# Nanobody interface notes: a cysteine hydrolase from Actinomycetota

The target is a cysteine hydrolase from Actinomycetota, and the chain used here may be only one domain of it. The binder is a nanobody, a single antibody domain of 119 residues that usually meets its target through three loops: CDR1, CDR2 and CDR3. Both chains are numbered sequentially from their first residue, so binder numbers do not follow an antibody scheme.

Target: MSGWTMAGRPALLIVHMQNSVIKTPSPLEVLGHGRAAHEEGVIDAIVRLVAAFRDKDLPVLYSVTYTAPDVRWPAYGGFWQTSRQITVNRMGTWDVEVIEELKPDPEEPIFCNWPFNPFEGTGLHEHMQEDGVDTVVLTGVATGMSVGTAAWALAERFYNLIIPSNAITDADSEVHRVVLGQVLPAIALITTTEDVIKHL

Starting design: QVQLVESGGGLVQAGGSLRLSCAASGIDLRGSNTGWYRQAPGKERELVAGIIGSDSTKYYADSVKGRFTISRDNAKNTVYLQMNSLKPEDTAVYYCAALRRVGSLYLYWGQGTQVTVSS

Backbone model:
């Protein structure tokens, strides 16, 4: 993807790279997203992005999911059935902490959302507007769930969107391939972590 | 038509052993991540152990590591949990769960089997 230029001020957004999802063992390991992230080098790719953004004094932003108190569970869908039966991600627990490899600096904000959309019930949009963010480099898990939701939410707010393909994944490789290859290019520049760093 | 049937629970003295079985039908456990969870009275359901469908990688909660072993018999489409050196704090209902790849976020659950460890 040579021949493009960074459009305005970029921020790095790291979606749901939290212990309950990524670590082995973890409560949500059976879903497989953490395993995919380890095997495909996604964690290392995000570590490189964090280092590069910090080196340029550019914003690094985190999203974690937590289970809201008093959840009124929808009746249909496997995600809701599963979430009701595995009560995880309580605020203030190990579950919702960002993995140590990606540990936020004290000044780097963490936006706590429920269940998918980093903007839902958070100050993420207001924060990015106040910081003059024009472009978001979107990373994390899972391509068909929170990352995909975040991508569309960013598009709804007219952000320039960049997705380093080696910095997102999904446990379902078919979902990952289709969403990344056929859906997200409609609203984002699809590139690599290396290419992003080169254009910072 | 997915069915998971746990068996092998019971009453055992501390230090004893039990082997739990989870027999599956309507789902091929070679293609499904499978796990054992447990729920003690008044507590949340917590992960105990799991096995990845694609390559049989195993994972364990810290509280059971070294004492419990998960395994899968592909010919019998069955997952086992060998529980050794049992402690009273292992007392719980143990549930088998399997992730169906189609509709990837749906866990199928068994009915549970009671394990009671007396001191």
């Amino acid at each position: 993807m040579s021949g493009w230029t960074m459009a305005g001020r970029p921020a790095l957004l790291i979606v749901h790279m939290q212990n309950s999802v990524i670590k082995t063992p973890s409560p949500l390991e059976v879903l497989g997203h953490g395993r995919a992230a380890h095997e495909e080098g996604v964690i290392d790719a995000i570590v490189r992005l964090v280092a590069a953004f910090r080196d340029k004094d550019l914003p690094v932003l985190y999203s974690v999911t937590y289970t809201a108190p008093d959840v009124r569970w929808p009746a249909y869908g496997g995600f809701w059935q599963t979430s009701r039966q595995i009560t995880v991600n309580r605020m203030g627990t190990w579950d919702v902490e960002v993995i140590e490899e990606l540990k936020p600096d004290p000044e780097e904000p963490i936006f706590c959302n429920w269940p998918f959309n980093p903007f839902e019930g958070t100050g993420l949009h207001e924060h990015m507007q106040e910081d003059g963010v024009d472009t978001v480099v979107l990373t994390g898990v899972a391509t068909g769930m929170s990352v995909g939701t975040a991508a569309w939410a960013l598009a709804e707010r007219f952000y320039n969107l960049i997705i380093p393909s080696n910095a997102i994944t999904d446990a379902d490789s078919e979902v990952h391939r289709v969403v990344l290859g056929q859906v997200l290019p409609a609203i984002a520049l699809i590139t690599t972590t290396e290419d992003v760093i080169k254009h910072l | 038509q997915v069915q998971l049937v746990e068996s092998g629970g019971g009453l055992v003295q501390a230090g004893g052993s039990l082997r739990l079985s989870c027999a599956a039908s309507g789902i091929d456990l070679r293609g499904s991540n499978t796990g054992w969870y447990r729920q003690a009275p008044g507590k949340e359901r917590e992960l105990v152990a799991g096995i990845i469908g694609s390559d049989s990688t195993k994972y364990y909660a810290d509280s059971v590591k070294g004492r419990f072993t998960i395994s899968r018999d592909n010919a019998k489409n069955t997952v086992y949990l060998q529980m050794n050196s049992l402690k009273p704090e292992d007392t719980a209902v143990y549930y088998c769960a399997a992730l169906r790849r189609v509709g990837s976020l749906y866990l199928y659950w068994g009915q549970g089997t009671q394990v009671t460890v007396s001191s």

The structures are computed models, and every statement about binding is likewise a prediction, resting on a modelled score of the interface and not on a measurement.

The starting design has no trustworthy placement on the target. Its CDR1 carries Asn33 and Thr34, its CDR2 runs through Ile52, Ser54, Asp55, Thr57 and Tyr59, and its CDR3 is rich in Leu, Arg and Tyr. Each round mutates the current lead, and a round's mutations are carried forward only if it becomes the new lead.

## CDR3 with the middle of CDR2

Round 1 makes Ile52Val and Ser54Lys in CDR2, and Leu105Arg and Tyr106Asp in CDR3. The variant ranks lower than the starting design, which stays the current lead. Neither version has a dependable pose, so no contact explains the drop. One inference is that charge at 105 and 106 costs CDR3 greasy and aromatic surface it could use against a protein.

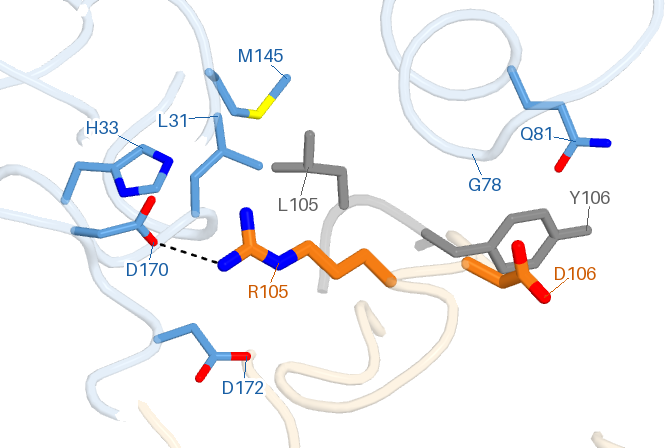
Close-up of Leu105Arg and Tyr106Asp, with old side chains in gray, new ones in orange and the target's Leu31, His33, Gly78, Gln81, Met145, Asp170 and Asp172 in blue. Dashes in these pictures mark polar contacts in a single prediction; only those that persist from model to model count as bonds in the text.

Round 2 stays in CDR3 with Leu99Val, Arg101Asn, Leu105Gly and Tyr106Asn. It is predicted to weaken binding, and the lead is unchanged. The placement is again unresolved. Three large side chains shrink and a positive charge disappears, so lost contact surface is a plausible cause, but the four mutations cannot be separated.

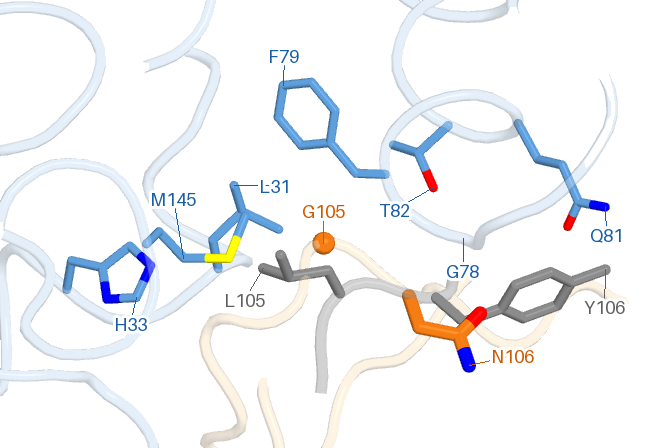
Close-up of Tyr106Asn and Leu105Gly beside the target's Leu31, His33, Gly78, Phe79, Gln81, Thr82 and Met145.

## CDR1, CDR2 and the end of CDR3

Round 3 combines Asn33Lys and Thr34Leu in CDR1 with Tyr106Phe and Leu107Asn in CDR3. This ranks worse than the current lead, still the starting design. With no reliable contacts before or after, the model does not say which change matters. Leu107Asn swaps a greasy side chain for a polar one, which may be part of the cost.

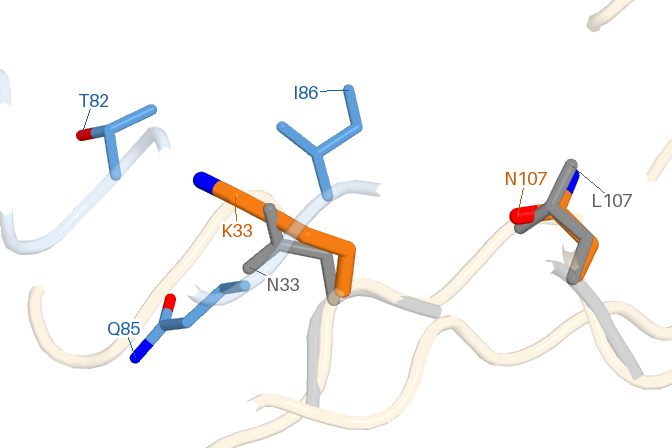
Close-up of Leu107Asn and Asn33Lys, the old binder laid onto the new pose, with the target's Thr82, Gln85 and Ile86.

Round 4 pairs Asn33Leu in CDR1 with Tyr59Ala at the far end of CDR2. Predicted binding weakens, and the lead stands. One mutation removes a polar group and the other an aromatic ring with its hydroxyl. Either loss could hurt, but the unresolved pose cannot tell them apart.

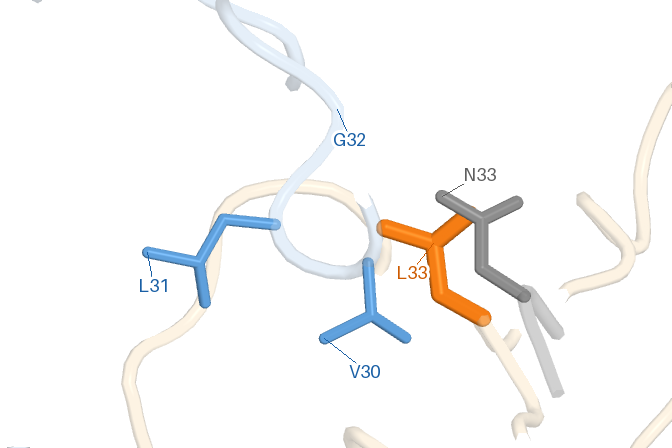
Close-up of Asn33Leu with the target's Val30, Leu31 and Gly32.

Round 5 tries Tyr59Leu in CDR2 and Leu99Phe at the start of CDR3. The pair ranks lower, so neither is kept. Leucine at 59 keeps some bulk but lacks tyrosine's hydroxyl, a possible reason for the loss. No settled contacts are available to check it.

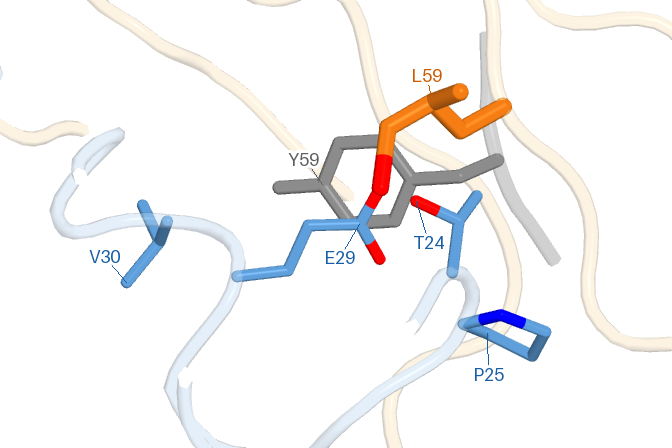
Close-up of Tyr59Leu with the target's Thr24, Pro25, Glu29 and Val30.

Round 6 brings Ser54Asp in CDR2 together with Leu99Tyr, Leu105Arg and Leu107Phe in CDR3. It ranks worse than the lead, which does not change. Arginine at 105 has now appeared in two losing combinations, though never alone. The model offers no secure contacts, and the result stays unexplained.

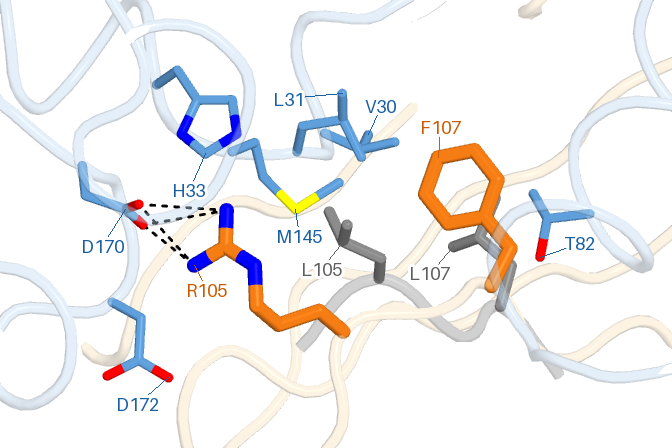
Close-up of Leu107Phe and Leu105Arg with the target's Val30, Leu31, His33, Thr82, Met145, Asp170 and Asp172.

Round 7 makes Asp55Thr and Thr57Ser in CDR2 and Leu107Asp in CDR3. Binding is predicted to weaken, and the starting design remains the lead. The set removes a negative charge at 55 and places one at 107, where a greasy side chain had been. Either could matter, but the pose is too uncertain to say.

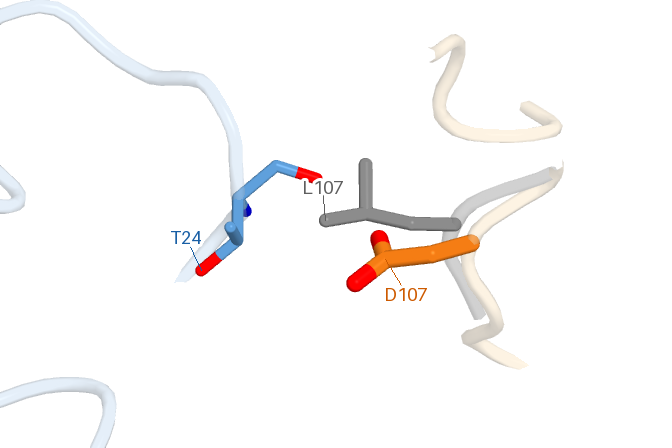
Close-up of Leu107Asp, the old binder laid onto the new pose, with the target's Thr24.

## Position 52 in CDR2

Round 8 makes a single mutation, Ile52Tyr, in the middle of CDR2. It ranks far better than the starting design and becomes the current lead. The pose can now be read: the Tyr52 side chain hydrogen-bonds to both the backbone and the side chain of the target's Glu29, and rests against the target's Arg35. Isoleucine has no polar group for such bonds, so the hydroxyl and the ring together probably account for much of the gain. As the only change, Tyr52 gets the credit.

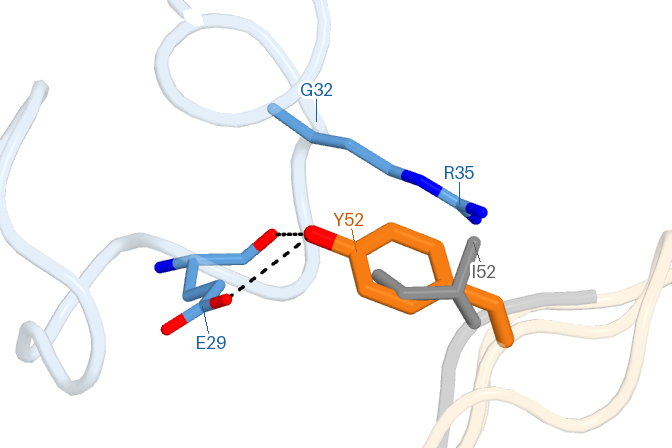
Close-up of Ile52Tyr with the target's Glu29, Gly32 and Arg35.

## The CDR3 tip

Round 9 makes Val102Pro, Leu105Gly and Tyr106Ser. The trio is predicted to strengthen binding and is carried forward. On paper it gives up contact: Leu105 had lain against the target's Phe79 and Met145, with a backbone hydrogen bond to Thr82, while Gly105 only grazes Gly78 and Thr82. Ser106 keeps Gly78 but loses Gln81, and Pro102 keeps Ala171 but loses Asp172. Elsewhere in CDR3, Leu99 now meets the target's Val30, Arg101 forms a salt bridge with Asp172, and Gly103 bonds backbone to backbone with Leu31. Smaller side chains at 105 and 106 may let the loop settle closer. Gly105 also appeared in round 2's weaker set, so it is no guarantee by itself.

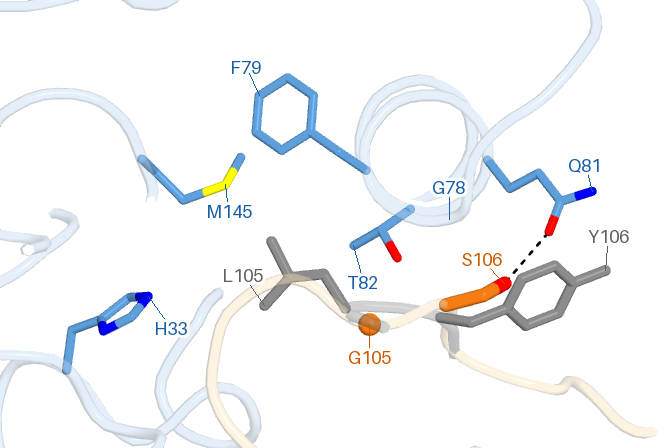
Close-up of Leu105Gly and Tyr106Ser with the target's His33, Gly78, Phe79, Gln81, Thr82 and Met145.

## CDR1 and the far end of CDR2

Round 10 sets Thr34Arg in CDR1 beside Tyr59Gly in CDR2. The variant ranks far lower, and the lead from round 9 stays. Position 34 merely grazes the target's Val30 in either form. Tyr59, by contrast, had covered the target's Pro25 and Glu29 and hydrogen-bonded to the backbone of Val30; Gly59 has only a faint touch on Pro25. Tyr52 also loses both hydrogen bonds to Glu29. Losing the Tyr59 side chain is the likelier cause, though the two mutations were not tested apart.

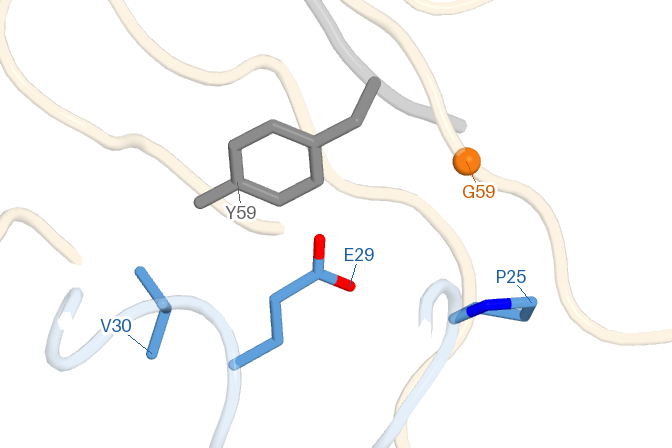
Close-up of Tyr59Gly with the target's Pro25, Glu29 and Val30.

## CDR2 and CDR3 together

Round 11 makes Ser54Thr and Thr57Ala in CDR2, and Pro102Glu and Gly103Gln in CDR3. It ranks worse than the current lead. Thr57 gives up a hydrogen bond to the target's Arg35, and Glu102 loses the contact Pro102 had with Ala171. Gln103 reaches the backbone of Gly78 but no longer pairs with Leu31, and the salt bridge from Arg101 to Asp172 is gone. An acidic residue at 102, near the target's Asp172, may be unwelcome because like charges repel.

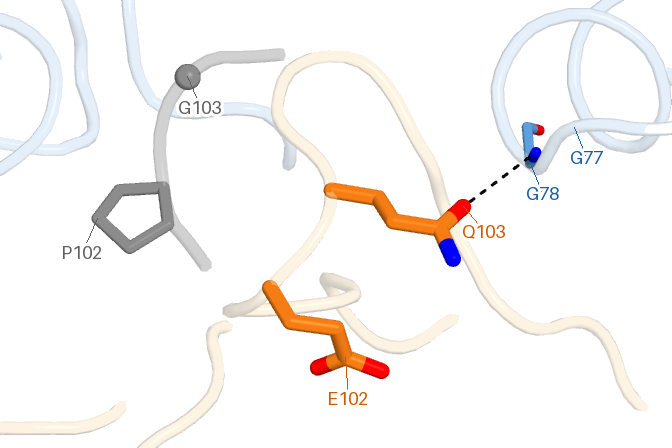
Close-up of Gly103Gln and Pro102Glu, the old binder laid onto the new pose, with the target's Gly77 and Gly78.

Round 12 makes Leu99Val and Gly103Thr, both in CDR3. The pair ranks higher and becomes the lead. Val99 still covers the target's Val30 and Leu31, as Leu99 did. Thr103 trades the backbone pairing with Leu31 for a hydrogen bond to Asp170 and contact with Gly144, Met145, Asp170 and Val175. Arg101 loses its salt bridge with Asp172, yet the prediction still improves. Threonine probably helps by supplying a small side chain, part polar and part greasy, where glycine has none.

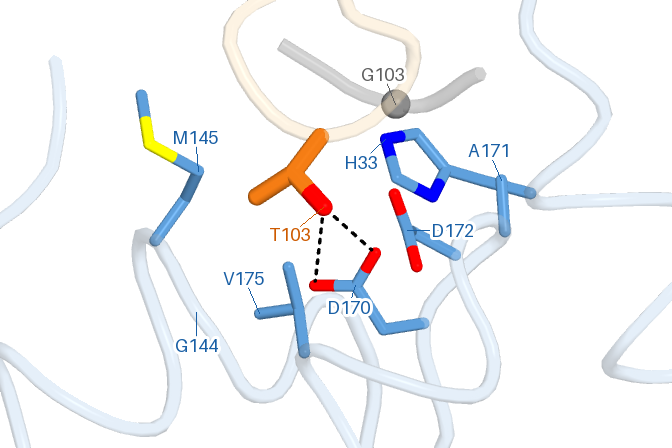
Close-up of Gly103Thr with the target's His33, Gly144, Met145, Asp170, Ala171, Asp172 and Val175.

Round 13 makes Ser32Lys in CDR1, Lys58Thr in CDR2, and Ser104Thr and Ser106Thr in CDR3. It is predicted to strengthen binding, and all four are carried forward. Positions 32 and 58 have no steady contact before or after, so the interface does not explain any part they play. Thr104 lies against the target's Met145, replacing Ser104's backbone pairing with Phe79, and Thr106 sits more firmly on Gly78. Leu107 also gains a backbone hydrogen bond to Thr82. Threonine's extra methyl group offers slightly more surface than serine, which may contribute.

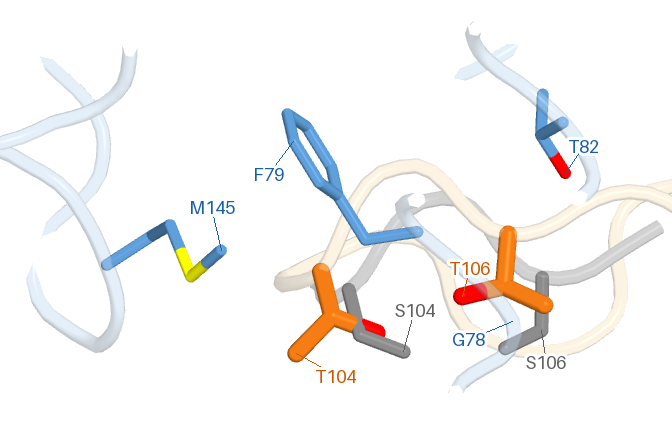
Close-up of Ser106Thr and Ser104Thr with the target's Gly78, Phe79, Thr82 and Met145.

## CDR3 position 105

Round 14 tests Gly105Met alone. It ranks level with the current lead, which is kept. Met105 touches far more of the target than Gly105 did: Leu28, Leu31, Phe79, Thr82 and Ser83, plus a backbone hydrogen bond to Thr82. Meanwhile Tyr52 loses its contact with Glu29, and Leu107 its contact with Val30. The likely reading is that the gains and losses cancel.

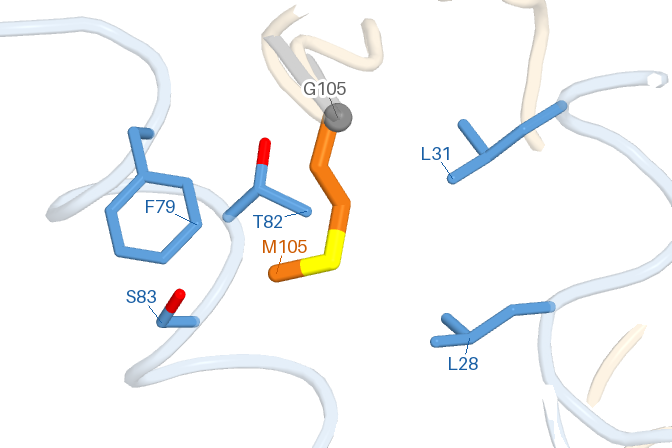
Close-up of Gly105Met with the target's Leu28, Leu31, Phe79, Thr82 and Ser83.

## The CDR2 side facing Arg35

Round 15 makes Ser54Asn and Thr57Ser. Predicted binding is essentially unchanged, and the lead stays as it was. Both old side chains only brush the target's Arg35, whereas both new ones hydrogen-bond to it. Arg35 already has a salt bridge with the binder's Asp55, so the extra polar contacts may be largely redundant.

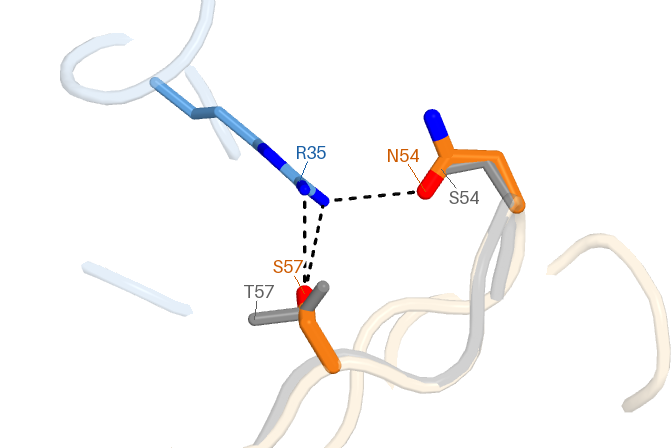
Close-up of Thr57Ser and Ser54Asn with the target's Arg35.

## CDR1 and CDR3 position 103

Round 16 joins Lys32Arg in CDR1 to Thr103Ser in CDR3. The double mutant ranks lower and is not kept. Position 32 has no steady contact in either form. Ser103 keeps the hydrogen bond to the target's Asp170 and the contact with Val175, but no longer lies against Gly144. Losing threonine's methyl group is a reasonable suspect, though Lys32Arg cannot be ruled out.

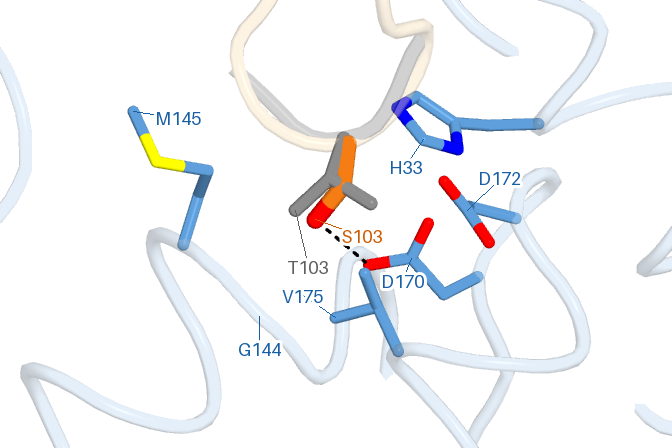
Close-up of Thr103Ser with the target's His33, Gly144, Met145, Asp170, Asp172 and Val175.

## Charge and aromatics across CDR2 and CDR3

Round 17 makes Asp55Arg and Tyr59His in CDR2, and Thr104Arg in CDR3. It ranks far worse than the lead. Asp55 had a salt bridge with the target's Arg35; Arg55 has no steady contact. His59 still covers Glu29 and adds Thr24, but loses the hydrogen bond to the backbone of Val30. Arg104 swaps contact with Met145 for backbone pairing with Phe79. Placing a positive charge near Arg35 is the plainest suspect, but the three mutations share the result.

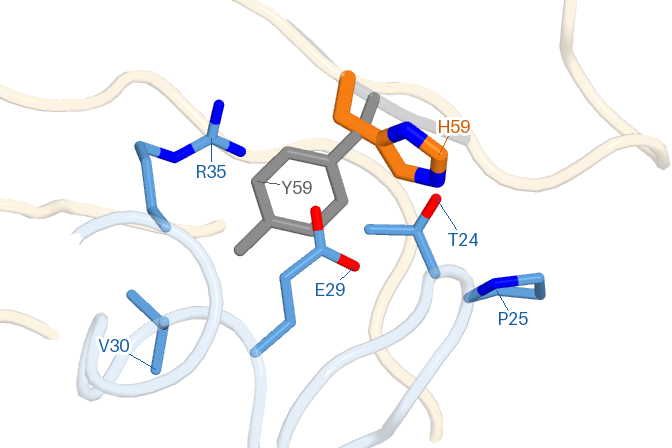
Close-up of Tyr59His with the target's Thr24, Pro25, Glu29, Val30 and Arg35.

## The finished complex

The best design is the lead from round 13, predicted to bind far better than the starting design.

Final design: QVQLVESGGGLVQAGGSLRLSCAASGIDLRGKNTGWYRQAPGKERELVAGIYGSDSTTYYADSVKGRFTISRDNAKNTVYLQMNSLKPEDTAVYYCAAVRRPTTGTLYWGQGTQVTVSS

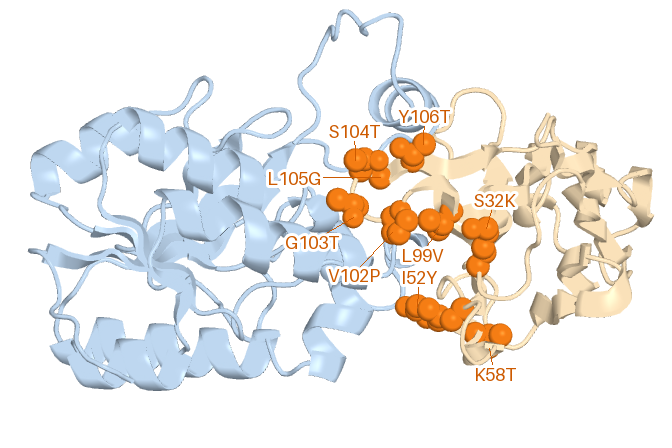
The whole final complex, with the target in pale blue, the binder in pale orange and the side chains that differ from the start as orange spheres.

## What this target wants from a binder

The predictions favor a CDR2 built around two tyrosines and an aspartate. Tyr52 has the clearest support, having been tested alone: it reaches the target's Glu29 and Arg35. Tyr59 covers Glu29 and bonds to the backbone of Val30. Ala, Leu, Gly and His at 59 all ranked lower, though always alongside other mutations. Asp55 suits the positive Arg35, and both sets that replaced it lost ground. More polar contact with Arg35 from 54 and 57 brought no predicted gain.

In CDR3, the predictions favor compact side chains. Val99 fits the greasy patch at Val30 and Leu31. Thr103 suits the pocket formed by Gly144, Asp170 and Val175, while sets with Gln or Ser there ranked lower. Thr104 meets Met145, and Thr106 meets Gly78. Leu107 should stay greasy: sets with Asn, Asp or Phe there fell behind, though before any clear pose existed. Position 105 tolerates Gly or Met equally well in the later lead.

The framework helps too. In the final model, Glu44 forms a salt bridge with the target's Arg90, Arg45 bonds to the backbone of Gln85, and Leu47 covers Pro25 and Ser26. In CDR1, Asn33 bonds to the backbone of Val30, and sets with Lys or Leu there ranked lower.

What to avoid, with the doubt that comes from combined mutations, is positive charge at 55, acid at 102, arginine at 104 or 105, and loss of the ring at 59. More contact is not always better, as Met105 shows.